Side-chain edits in a minibinder against palmitoyl-CoA hydrolase

Target, a palmitoyl-CoA hydrolase from Leotiomyceta (possibly one domain): MHCYFVLAGDSEIPVIYHVEHVREGRSFATRTVQARQRGKVIFTTTLSFVKMNSAGRKTVEHAFAMPDVPGPKEEEMPRFPQGEDGPFESQRLDIDNSADPKIPEAPWRNTNHKTDDSPQPHMKKCRQWIRARGTISPAGGHHAHLSALAYMSDSYFIGTVARVHKLWTFKPRRGGKPTIDEERLKKLLDEDEEKPARGKSLDEAEEERPEIGMMVSLDHSIYFHNPREFRADEWMFSEMESPWAGDGRGLVFSRIFTRDGRLIATCVQEGVVRLKQPSKSKL

Starting 69-residue binder: MRRRFEFERPGNLSKLHQFIAFLIAELSRKSPDDFDWEKFEEVLQDFSDLMIENSKKKFKKMTVIIEIS

Modelled complex:
Amino acid sequence: MHCYFVLAGDSEIPVIYHVEHVREGRSFATRTVQARQRGKVIFTTTLSFVKMNSAGRKTVEHAFAMPDVPGPKEEEMPRFPQGEDGPFESQRLDIDNSADPKIPEAPWRNTNHKTDDSPQPHMKKCRQWIRARGTISPAGGHHAHLSALAYMSDSYFIGTVARVHKLWTFKPRRGGKPTIDEERLKKLLDEDEEKPARGKSLDEAEEERPEIGMMVSLDHSIYFHNPREFRADEWMFSEMESPWAGDGRGLVFSRIFTRDGRLIATCVQEGVVRLKQPSKSKL
Amino acid sequence: MRRRFEFERPGNLSKLHQFIAFLIAELSRKSPDDFDWEKFEEVLQDFSDLMIENSKKKFKKMTVIIEIS
């Protein structure tokens, strides 16, 4: 499924979805879907379908292994953590920095004074557990789970670029007015191992971390793997990375696994990632 | 063929495009007359109910029109 986000839509206006059968074959089909409002295309996608069990008995098989990570917490989670709303929930894990050969294996190392370029942003992996909230009805079968996975696969995806660069997607203070409390800001700076040097104020630490001016998805591709071997209302593991960012754009990859380590989707997205520019010239 | 559906959902329209587009494309068959409108409505309504039960956002009425060719 290969998508383009052409224009922002308006939820108060009817959306017309048009399906076209580009090709219909015995084992393969190609379809397009376009969404329109007021005669303008706002979203378009092309999908390829392959008939189940059409490959014969001899096949080639391989997949990425799920990394060894802490399982999701089964106790009651905050229903809406940190302003996140909607039909799914997530538990963020720590960024994986293990692929950077510049970081020593020593557990006591002081890295905050020697690691301004280590680890590299493209070597970092952002990890989370995701699932639909509640229980998806059996009435929709696998159609419901696949559609829900398509919905979830776009969530927090382009934000990977901001996270690996430690950018503010939402500045905690604006014009000297707090948008979050000071204790929360201190925790956010500590959790990301972004500690201000001793003697710096919270204002100085906040100013050192750049703010996103614009962050929007341009496209999104999802490749479904094992489309009948998962439930979107059970915990799924998502691992995300950004191989490239430049010229106000970023590219992100994700892999989505079931809790027991089955690879069920691979995703790719490009988006606009632009910093807020200084309001006055700095030399 | 063309049918109108109304449902309630939280907030952002852009997150629904992949859900709806995947669902209608997957339910489409060789003939437009073979489209399973009942299955589409069941899946869409179940997802809408899940969103209503599990969101703190104010719900909005949304209209979609599905055209199969």

The binder's first helix lay between a target sheet (including F5, F43 and L47) and a target helix (including H143, S147, Y151 and D154). Its second helix met target loops around P87 and G134, and its last strand paired with target V15 to V19. All structures and effects come from a prediction model, and real binding may differ. Each mutant was compared with the reference, the best design up to that point.

1. K15V+S28Q+V43T had far lower predicted affinity. V15 still touched target Y151. Q28 reached target V19 and H21 but lost a backbone hydrogen bond to target R31, and the more polar T43 left target G140. Binder Q18, I24 and L50 also lost packing, so no single cause stood out.

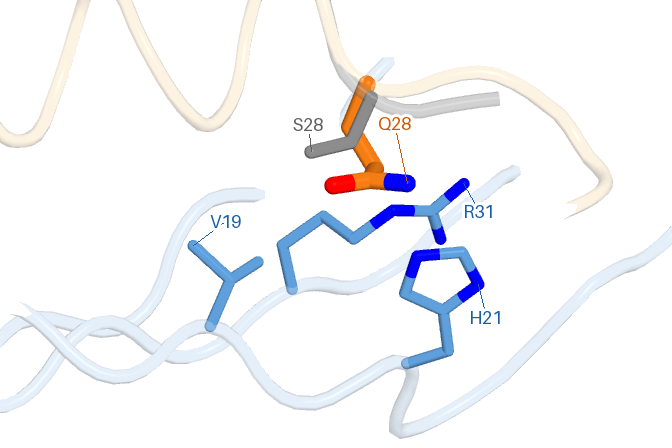
S28Q near target V19, H21 and R31, with the old side chain gray, the new one orange and target residues blue. Here and below, any dashes link polar atoms that lie close in one sampled model; some don't hold up in repeat predictions, and the text doesn't count them.

2. L23I+E67R greatly reduced predicted binding. I23 settled against target H143, while R67 kept the strand pairing but no longer touched target I16. Binder F19 and F47 lost target A148 and P87, respectively. These modest shifts did not explain so large a drop.

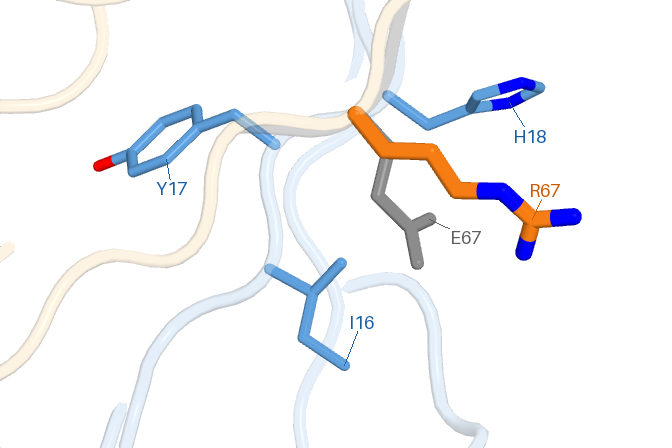
E67R with target I16, Y17 and H18.

3. S14Q+Q18L gave higher predicted affinity and became the reference. In the first helix, the longer Q14 hydrogen-bonded to target D154 and S217. L18 gave up a hydrogen bond to target D154 but added packing against target C3 and H220. Leucine plausibly suited this largely nonpolar pocket, lined by target F5, F43 and A150.

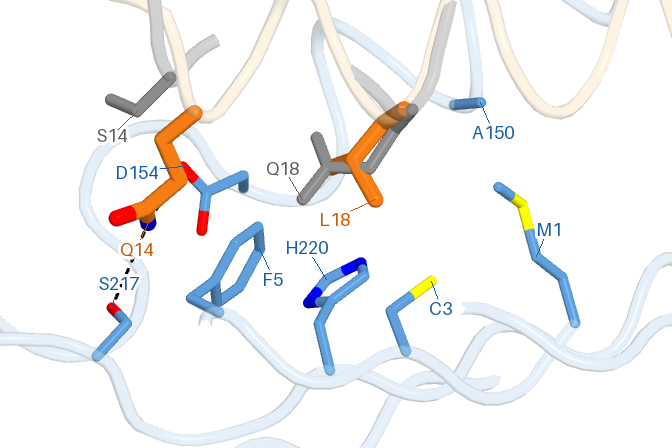
Q18L and S14Q among target C3, F5, A150, D154, S217 and H220.

4. F47H+I68F was inferior by the score. H47 retained target P87 and Y151, and F68 retained target V19. Histidine may have been too polar for those rings, or phenylalanine too bulky for the strand, but the unchanged partners left this unresolved.

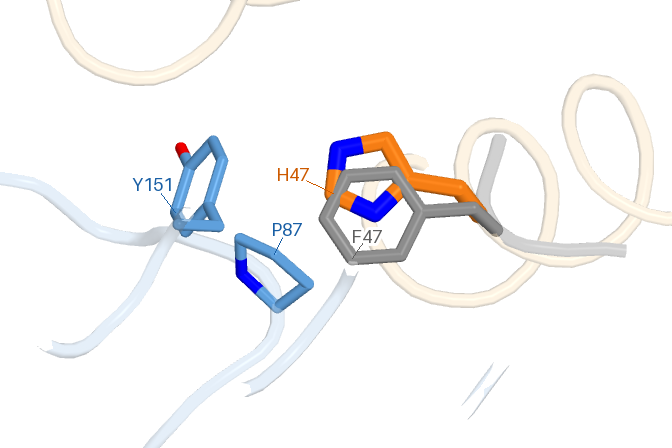
F47H beside target P87 and Y151.

5. With L16Y+E53Q, predicted binding was essentially unchanged. The larger Y16 packed against target Y151, which leucine had only grazed, and Q53 made no lasting contact. The added aromatic packing brought no evident benefit.

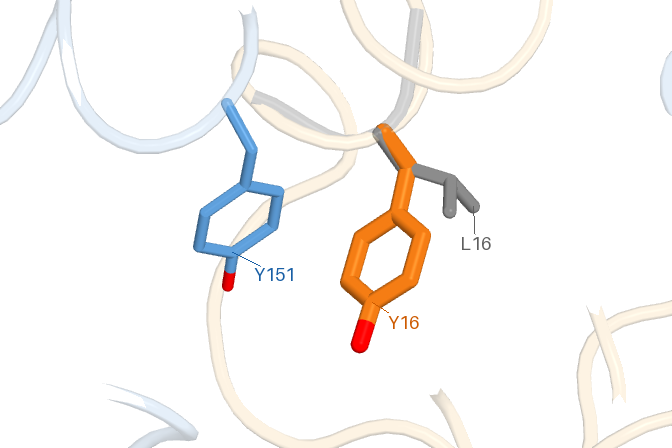
L16Y beside target Y151.

6. L27V+E67A lowered predicted affinity. At the end of the first helix, the shorter V27 lost target H143. A67 kept its backbone bonds but lost target I16. Reduced packing may have been responsible, although the edits were not separated.

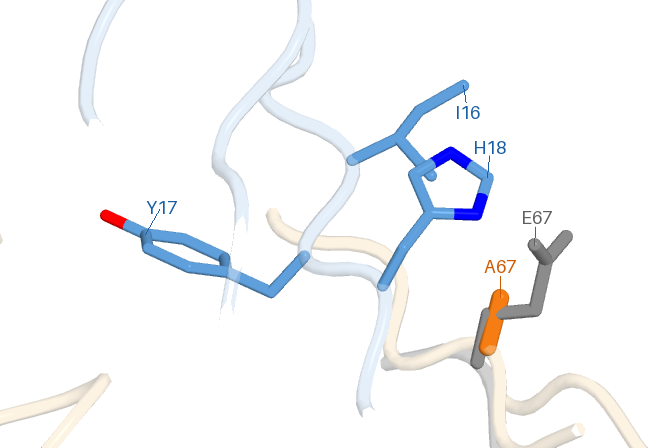
E67A with target I16, Y17 and H18.

7. L23M+S55T scored level with the reference. M23 remained marginal to the interface, and T55, in a loop, gained only light packing against target G83.

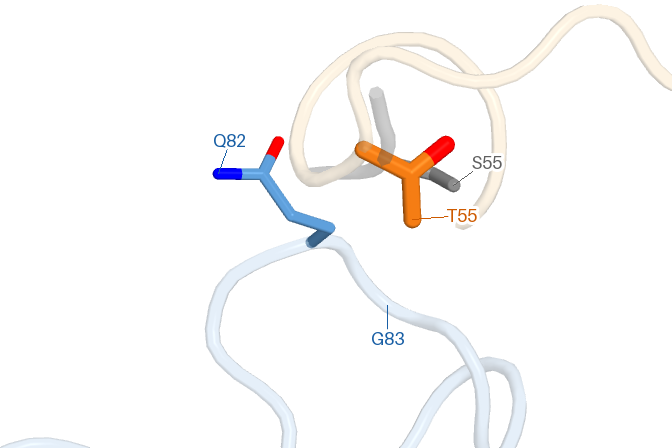
S55T near target Q82 and G83.

8. For A21I+F22H+E42G, predicted binding was reduced. I21 spread onto target M1, Y17 and T45, H22 hydrogen-bonded to target S147, and G42 lost a faint contact. Binder Q14 meanwhile lost its hydrogen bonds, suggesting that extra bulk at 21 had shifted the helix. Glycine could also have destabilized the second helix.

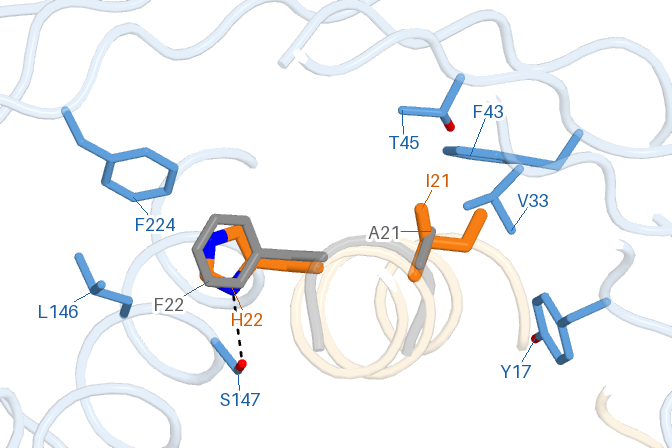
F22H and A21I among target Y17, V33, F43, T45, L146, S147 and F224.

9. R4N+N54K left predicted affinity about the same. Position 4 had hardly reached the target. K54 still packed against target R133, and neither the like charge nor a lost backbone bond to target Q82 carried an apparent cost.

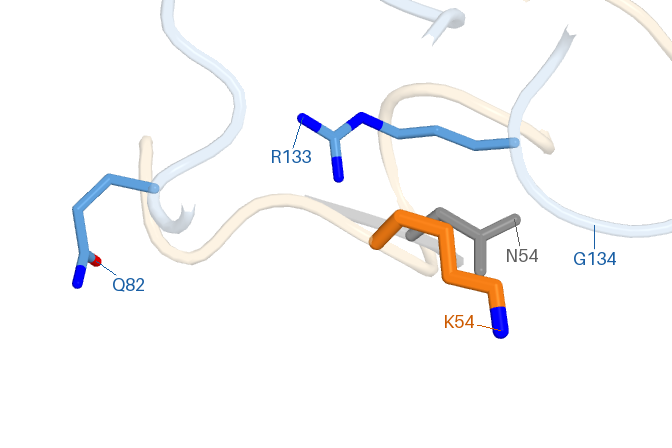
N54K near target Q82, R133 and G134.

10. Q14M+N54Q made no clear difference to predicted binding. M14 kept target F5 but lost the hydrogen bonds to target D154 and S217, while Q54 added target G134. Those bonds thus appeared dispensable, pointing indirectly to Q18L as the main contributor in mutant 3.

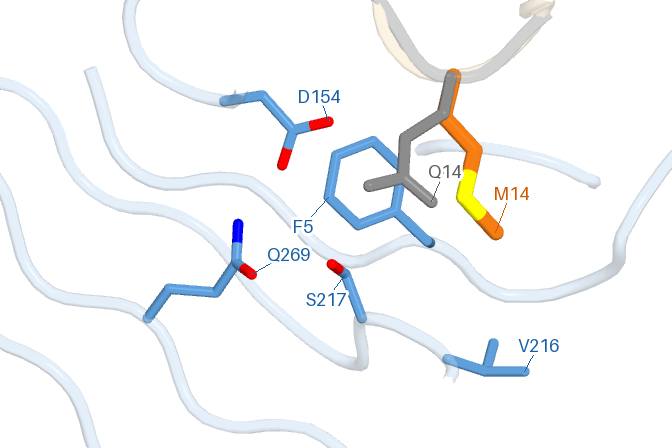
Q14M with target F5, D154, V216, S217 and Q269.

11. K39L+N54Y+K56G was comparable by the score. L39 could not hydrogen-bond to the backbone of target A139, Y54 lay against target R133 and G134, and G56 stayed peripheral. This edge seemed tolerant of very different side chains.

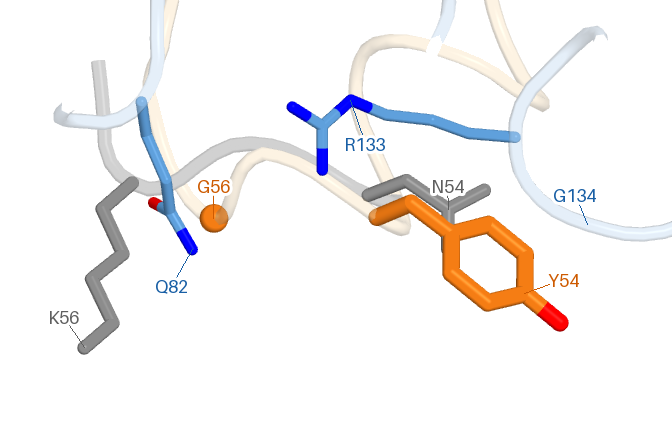
N54Y and K56G near target Q82, R133 and G134.

12. L50F+I66V+I68V improved predicted binding and was adopted as the reference. From the second helix, F50 left target R133 but reached target P87, F88, A132, T135 and I136. On the strand, V66 withdrew from target Y17 and V68 kept target V19. A ring filling the nonpolar space between target loops was the likeliest explanation, though it was not tested alone.

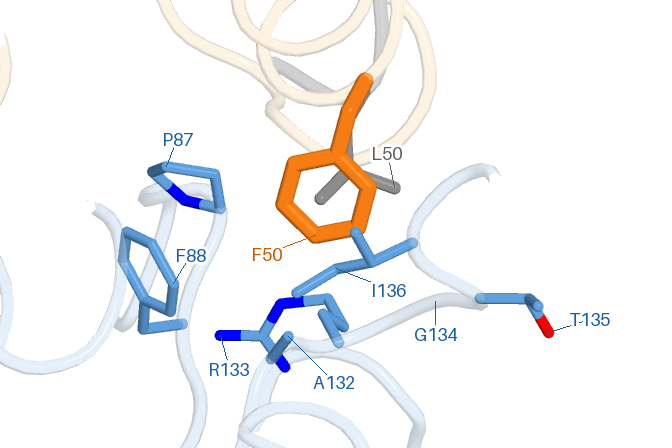
L50F among target P87, F88 and A132 to I136.

13. After F22N+I24A, predicted affinity held roughly steady. N22 lost target L47 and L146 but hydrogen-bonded to target S147, and A24 largely left target Y17 and V19. New hydrogen bonds, including one from binder S28 to target R31, may have offset the lost packing.

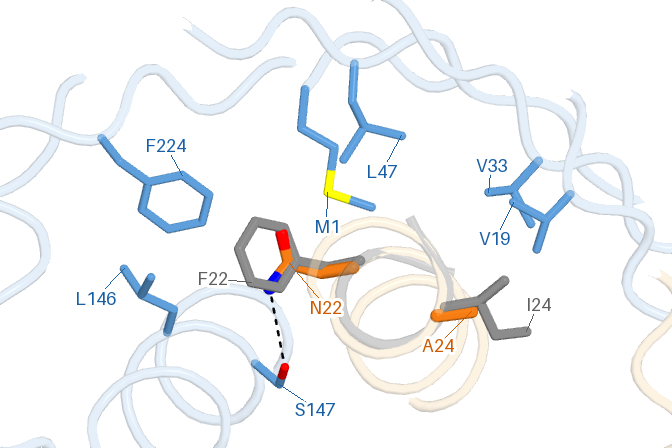
F22N and I24A with target M1, V19, V33, L47, L146, S147 and F224.

14. K15Y+N54S proved inferior by the score. Y15 kept the same neighbors but lost the hydrogen bond to target S155 and placed no positive charge beside target D154. S54 bonded to target R79 through its backbone. Since position 54 had tolerated other edits, losing the lysine was the more probable cause.

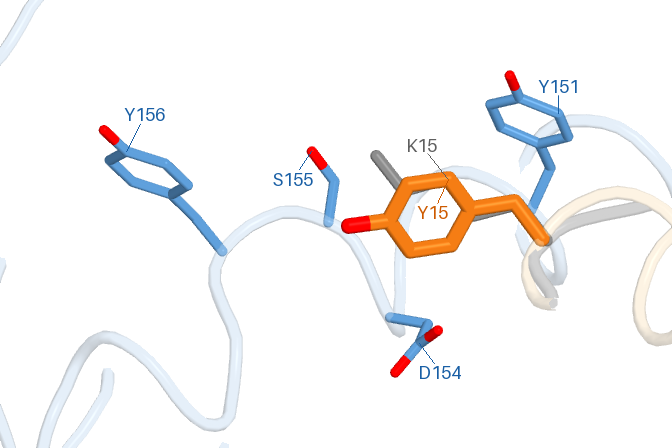
K15Y beside target Y151, D154, S155 and Y156.

15. R9Y+E26Q was superior by the score and replaced the reference. On the first strand, Y9 exchanged target S11 and a salt bridge with target E12 for packing and a hydrogen bond with target Y151. Q26 added target L146 and hydrogen bonds to target S147 and the backbone of target H143. Unlike glutamate, its amide can donate to a backbone carbonyl. Either edit could have contributed.

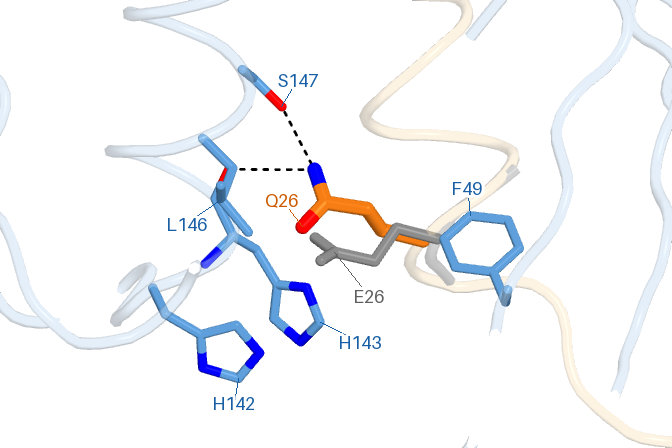
E26Q with target F49, H142, H143, L146 and S147.

16. K57L+K60Q left predicted binding much as before. Salt bridges to target D85 and E12 gave way to L57 packing on target D85 and G86 and a Q60 hydrogen bond to target S11. The bridges were probably either weak or compensated.

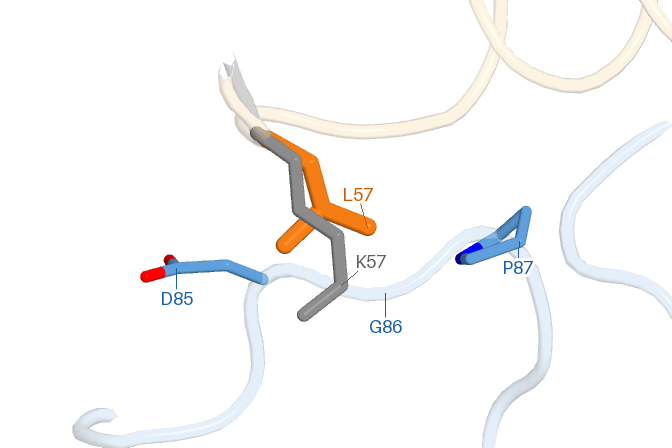
K57L near target D85, G86 and P87.

17. L13M+V43L+E67K had similar predicted affinity to the reference. M13 lost target G9, and L43 moved from target A144 to G140. K67 kept the strand pairing and lost target I16, as R67 and A67 had. Neither that loss nor a positive charge therefore seemed sufficient to explain the declines in mutants 2 and 6.

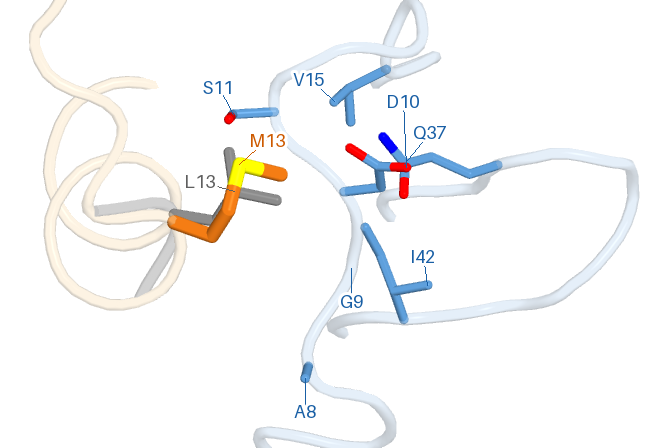
L13M with target A8 to S11, V15, Q37 and I42.

The best design was mutant 15, carrying R9Y+S14Q+Q18L+E26Q+L50F+I66V+I68V. Its predicted affinity was far higher than that of the start, and its interface was modelled with confidence.

Final sequence: MRRRFEFEYPGNLQKLHLFIAFLIAQLSRKSPDDFDWEKFEEVLQDFSDFMIENSKKKFKKMTVIVEVS

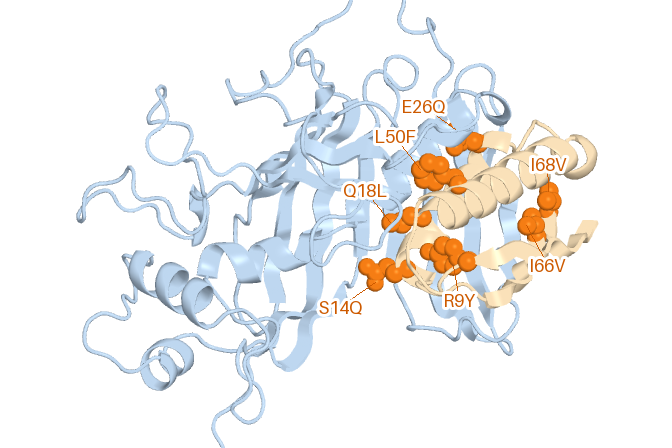
The final complex, with the target pale blue, the binder pale orange and side chains differing from the start as orange spheres.

The predictions favored leucine at binder position 18 against target F5 and F43, and phenylalanine at 50 between target P87 and I136. They also favored a neutral amide at 26 near target H143 and S147, tyrosine at 9 against target Y151, and lysine at 15 beside target D154. Backbone pairing of binder residues 63 to 69 with the target's edge strand persisted, and valine sufficed at 66 and 68. Position 54 accepted varied side chains, and the loop around 55 to 57 was permissive.

Because edits came in groups, these assignments remain inferences. With that caveat, the predictions argued against removing the lysine at 15, enlarging 21, shortening 27, or combining histidine at 47 with phenylalanine at 68. The combinations in mutants 1 and 2 were the least favored of all.